Researcher: A tryptophan, with a glutamate beside it, sits in the binding site of our target, a cupin domain-containing protein from an unclassified Streptomyces.

The target sequence is: MWWDVIHAGQEPPRMRVNRARFSPGARTNWHSYVLGQALYVVSGVALIGTRGGTICEDHPSETVTCPPEEEHWHGATPDRFMEHLALWEGTGDGSTETTWAVPVTDDQYNSPRTRDLPRTTP

The starting minibinder is: QSEYEFDIEEVARRLGMSVEELLAIIFRAMRELIEEVKEAYGEKVSPMARLKRAYAERDKNGNLVLVLIAEVRGREYPIVIPISSSSSQ

How does the binder sit, and what is the evidence?

Modeller: Its second helix lies across the target's strands, and a loop and strand follow the target's edge. Structures and outcomes alike come from prediction, with no binding measured. Each round changes the binder and is compared with the parent sequence, the best so far.

Researcher: The first round is E20R+V45G, written E20->R + V45->G. E20 hydrogen-bonds to the target's H7 and M15 backbone and touches P13, while V45 rests on its E70, T120 and P122.

Modeller: The pair is predicted to be very damaging. R20 keeps only a contact with H7, and glycine, lacking a side chain, hardly reaches the target. Either loss could be responsible.

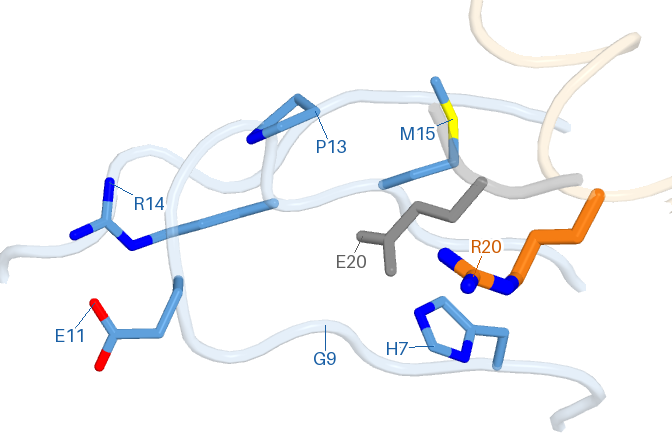
E20->R near the target's H7, P13 and M15, with the old side chain gray, the new one orange and target residues blue. The close-ups each come from a single predicted structure, whose polar contacts are dashed; the text follows the consensus of the predictions, so the two can differ.

Researcher: What about L51->V? L51 pairs backbone to backbone with the target's T63.

Modeller: Predicted affinity increases, and V51 enters the parent sequence. The pairing persists, but the pose shifts: the binder's F6 and I8 gain backbone hydrogen bonds to the target's Y40, while E20 leaves H7. Valine's preference for strands may help.

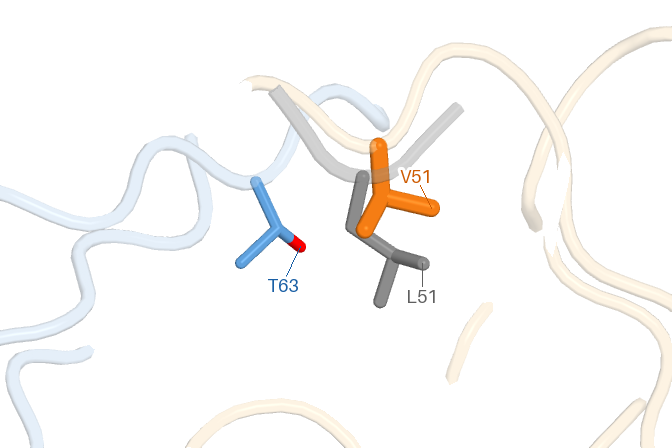
L51->V beside the target's T63.

Researcher: E20 now lies against the target's V17. What does E20->V do?

Modeller: It is predicted to be tolerated, with no gain, so E20 stays. Valine touches the target's H7 and V17, suggesting that this pose needs no acid here.

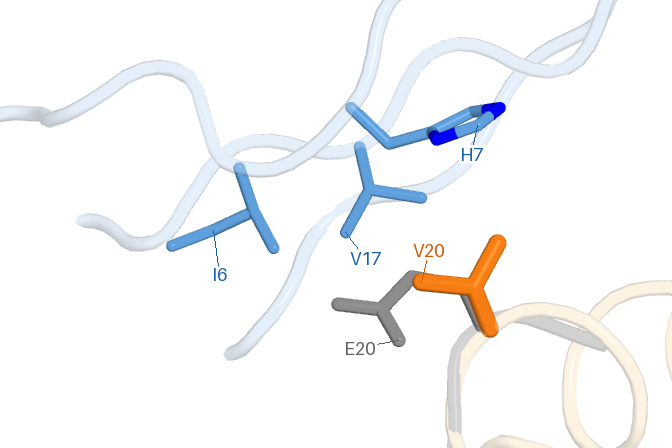
E20->V with the target's I6, H7 and V17.

Researcher: Consider A24->E + V51->H. A24 touches the target's M15, and V51 pairs with its T63.

Modeller: That ranks far worse. E24 reaches P13 and M15, and H51 adds a hydrogen bond to T63, but the binder's backbone bonds to Y40 disappear. A charge against nonpolar residues may be costly, though neither change is isolated.

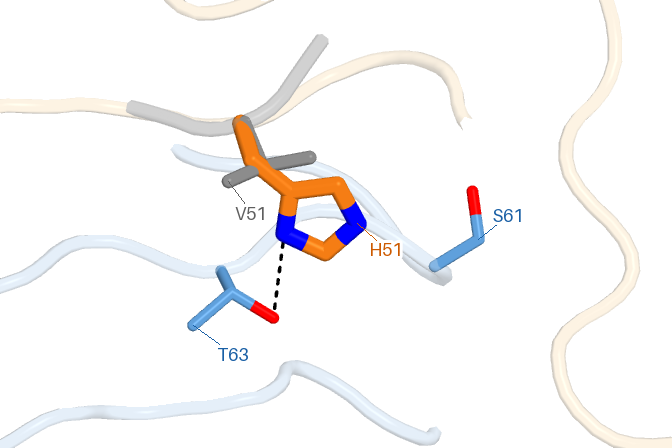
V51->H near the target's S61 and T63.

Researcher: And L23->W, where leucine nestles against the target's L85 and L87?

Modeller: This is predicted to bind worse. Tryptophan keeps L87 and extends to Y40 and T63, while the binder's I8 loses its hold on Y40. The large ring probably crowds out that neighbour.

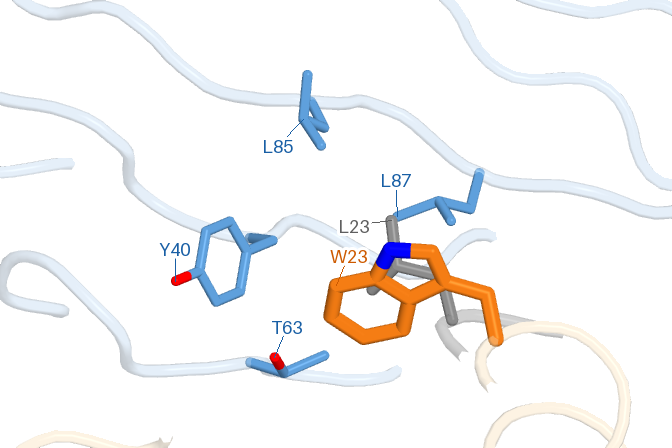
L23->W among the target's Y40, T63, L85 and L87.

Researcher: Next is R50->K + V51->I. R50 forms salt bridges with the target's D58 and E62 and hydrogen bonds to its E57 and R115 backbones. V51 still pairs with T63.

Modeller: Predicted affinity decreases. Lysine keeps most of those links but loses D58, and isoleucine adds contact with T63. Both changes are conservative, and the contacts don't single out a cause.

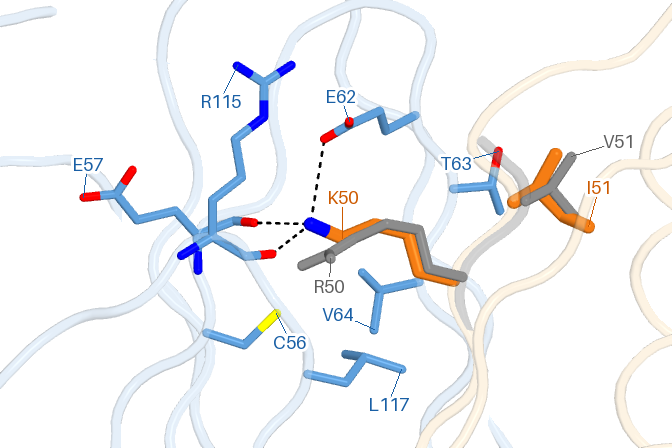
R50->K + V51->I with the target's E57, E62, T63 and R115.

Researcher: R31 hydrogen-bonds to the target's L35 backbone and forms a salt bridge with its E89. How does R31->T fare?

Modeller: It ranks worse. Threonine only grazes the target's T65, and seems too short to replace either interaction, besides lacking the charge.

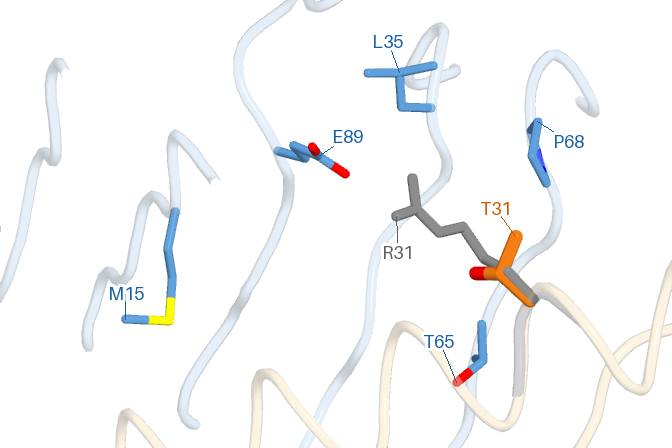
R31->T with the target's L35, T65 and E89.

Researcher: What about L23->Q, at that contact with the target's L85 and L87?

Modeller: The variant is predicted to bind far worse. No reliable pose emerges, so there are no new contacts to read. A polar amide is plausibly a poor partner for two leucines.

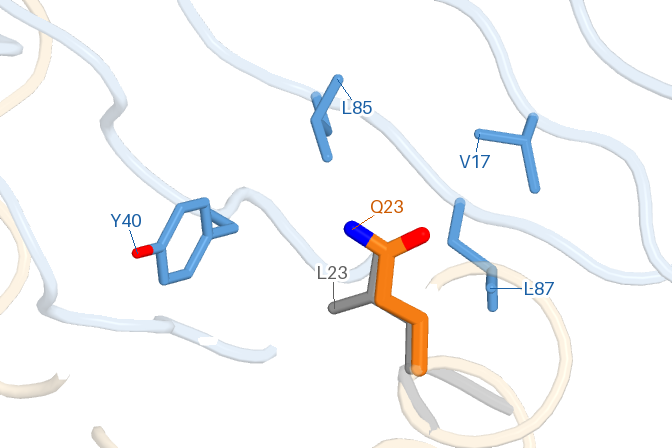
L23->Q, overlaid on the parent's pose, near the target's Y40, L85 and L87.

Researcher: Then A24->F, where alanine touches only the target's M15.

Modeller: That is predicted to be advantageous, and F24 is carried forward. The ring spans the target's P13, M15 and E89. Covering this largely nonpolar surface apparently outweighs losing the backbone bonds to Y40.

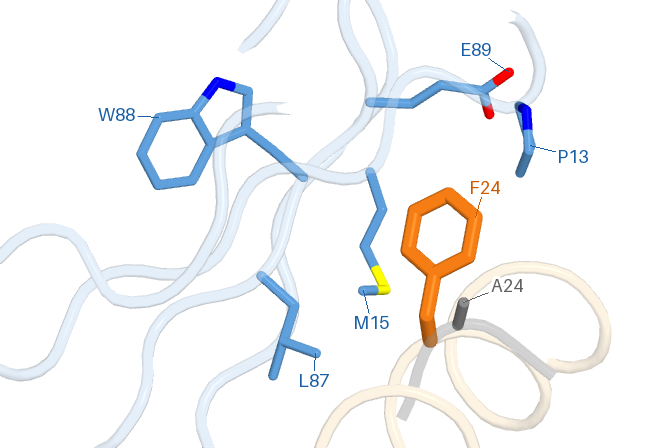
A24->F near the target's P13, M15 and E89.

Researcher: F27 lies on the target's G36, Q37, A38, T65 and W88. What happens with F27->I?

Modeller: Predicted affinity decreases sharply. Isoleucine keeps Q37 and A38 and gains L87, but loses the others. A broad, flat ring probably covers the small glycine and alanine better than a branched side chain can.

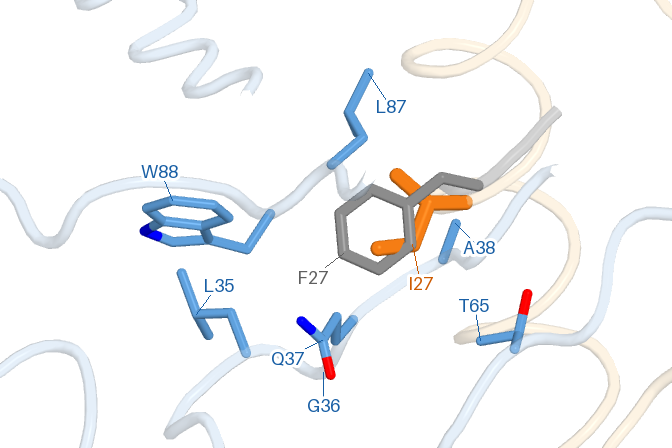
F27->I with the target's G36, Q37, A38, T65 and W88.

Researcher: And I34->V? I34 meets the target's T65 and P67.

Modeller: The design ranks worse. Valine reaches only P67, and the binder's S46 loses its backbone bond to the target's E70. Isoleucine's extra carbon seems to be what bridges the two residues.

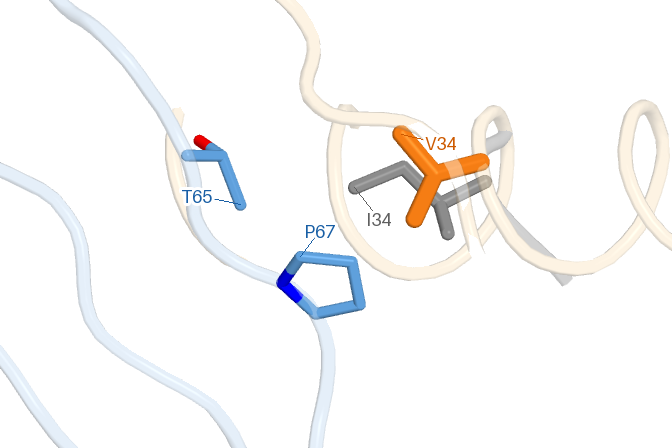
I34->V beside the target's T65 and P67.

Researcher: Take R31->W. Arginine currently engages the target's L35, P68 and E89.

Modeller: It is predicted to be highly damaging. Tryptophan lies against the target's P67 and P68, but that packing apparently cannot replace the hydrogen bond and salt bridge.

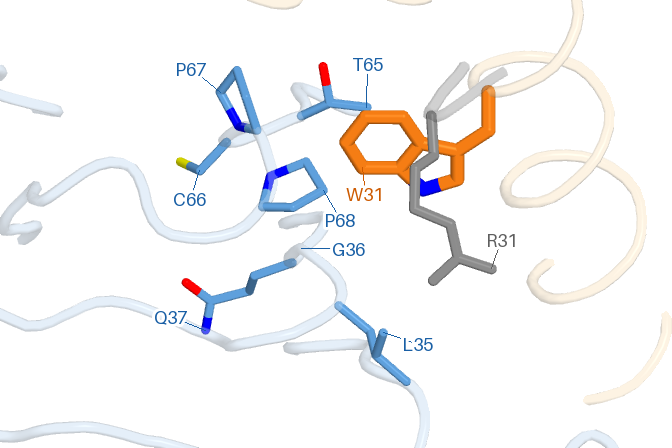
R31->W near the target's L35, P67 and P68.

Researcher: What does R31->D do to those same contacts?

Modeller: It too ranks far worse. Aspartate just brushes P68 and brings a negative charge to the region of the target's E89. Together, these variants suggest that the position needs both reach and positive charge.

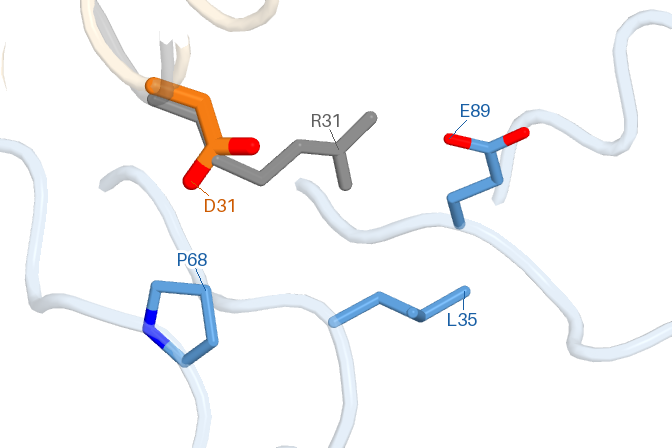
R31->D with the target's L35, P68 and E89.

Researcher: M30 leans on the target's T65. How about M30->W?

Modeller: That is predicted to bind much worse. Tryptophan still touches T65, but the binder's F27 and I34 no longer do. The bulk probably disturbs a contact that three side chains share.

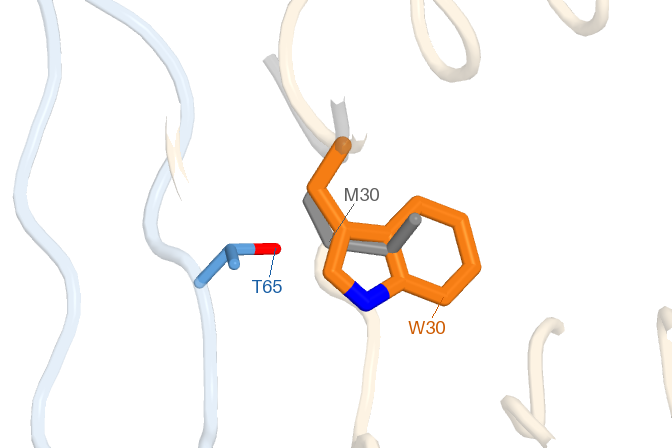
M30->W beside the target's T65.

Researcher: Now R50->Y. Arginine bonds to the target's E57, E62 and R115 and touches its V64 and L117.

Modeller: Predicted affinity is essentially unchanged, so R50 remains. Tyrosine keeps only V64, suggesting that the polar network adds little net benefit. Removing a positive charge near the target's R115 may compensate, as may a new salt bridge from the binder's E71 to the target's R119.

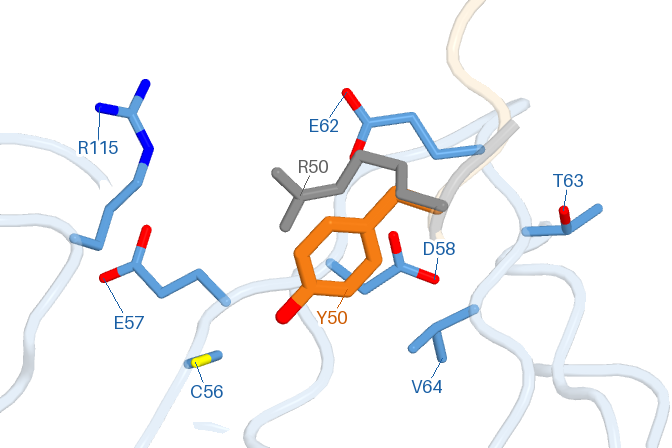
R50->Y with the target's E57, E62, V64 and R115.

Researcher: What of F24->K + A49->F? F24 covers the target's P13, M15 and E89, and A49 pairs with its T65 backbone.

Modeller: The combination ranks far worse, and the model finds no dependable pose. Lysine gives up the ring's packing, and phenylalanine may crowd the paired strands, but their effects can't be separated.

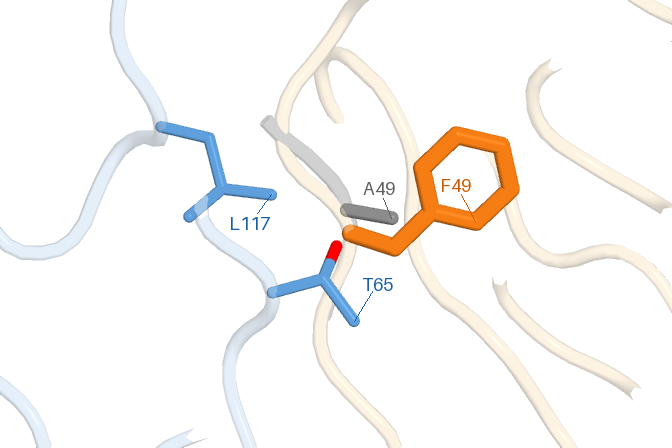
A49->F near the target's T65 and L117.

Researcher: Consider E20->V + S46->A. E20 touches the target's I6 and V17, while S46 touches its P67 and E70, with a backbone hydrogen bond to E70.

Modeller: This is predicted to be damaging. V20 contacts M15 and V17, and A46 retains only P67. Since E20->V alone was tolerated, losing E70 is the likelier cause, although that earlier round had a different parent sequence.

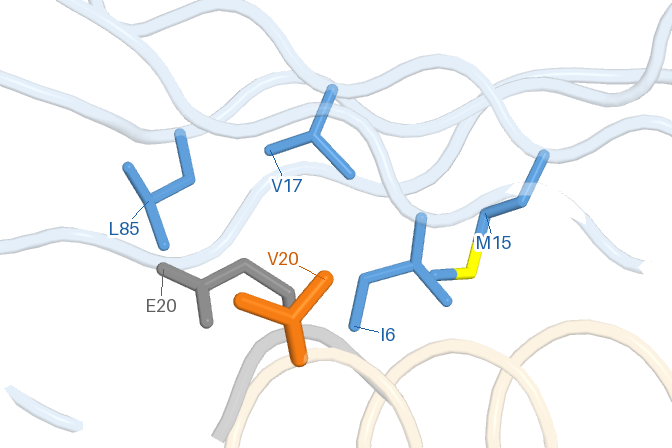
E20->V with the target's I6, M15 and V17.

Researcher: And I8->F + V51->F? I8 rests on the target's Y40, and V51 pairs with its T63.

Modeller: They rank about level with the parent sequence and are not kept. F8 stays on Y40, and F51 keeps the pairing while adding contact with T63. There seems to be room for both rings, but no net reward.

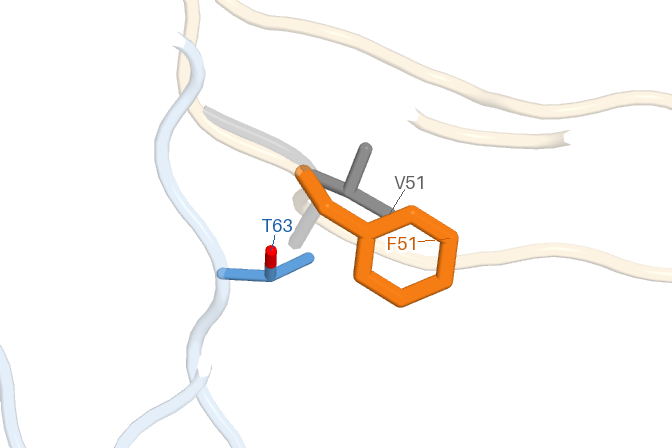
V51->F beside the target's T63.

Researcher: What about E43->L + R73->N? Both old residues touch and hydrogen-bond to the target's T120.

Modeller: The pair is predicted to bind better and is kept. L43 lies against the target's T121 and P122, while N73 touches R119 and hydrogen-bonds to the T120 backbone. The binder's K44 also gains backbone pairing with T121. Leucine may suit the proline, and asparagine avoids a positive charge near R119, but neither earns the credit alone.

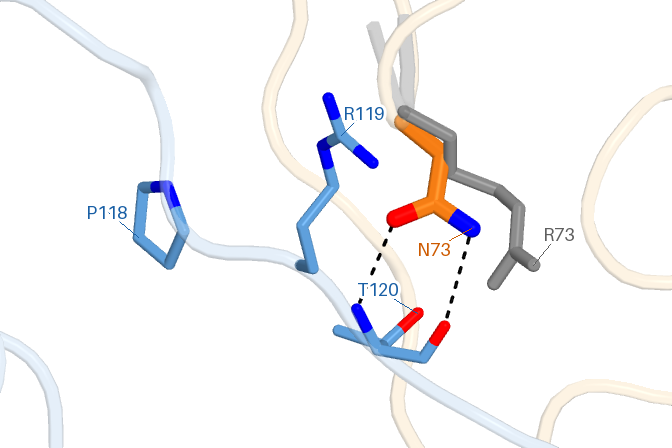
R73->N with the target's P118, R119 and T120.

Researcher: Which design comes out best overall?

Modeller: The one carrying A24->F + E43->L + L51->V + R73->N. It ranks far better than the start, with a confidently predicted interface.

Its sequence is: QSEYEFDIEEVARRLGMSVEELLFIIFRAMRELIEEVKEAYGLKVSPMARVKRAYAERDKNGNLVLVLIAEVNGREYPIVIPISSSSSQ

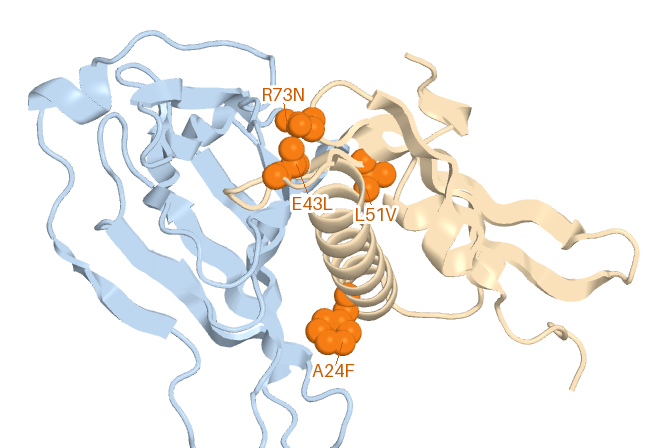
The whole final complex, with the target pale blue, the binder pale orange and the side chains that differ from the start as orange spheres.

Researcher: So what does this target want from a binder?

Modeller: The predictions favor a largely nonpolar helix face. That means leucine at binder position 23 against the target's L87, and phenylalanines at 24, over P13 and M15, and at 27, over G36 to A38 and W88. Methionine at 30 and isoleucine at 34 share the target's T65, and arginine at 31 reaches its L35 backbone and E89.

Beyond the helix, they favor backbone pairing from binder positions 49 and 51 to the target's T65 and T63, with valine preferred to leucine at 51. Serine at 46 probably helps hold the target's E70, and leucine at 43 together with asparagine at 73 suits its C-terminal tail. Positions 20 and 50 allow some latitude.

They disfavor tryptophan at binder positions 23, 30 and 31, a polar amide at 23, smaller side chains at 27 and 34, and a short or acidic residue at 31.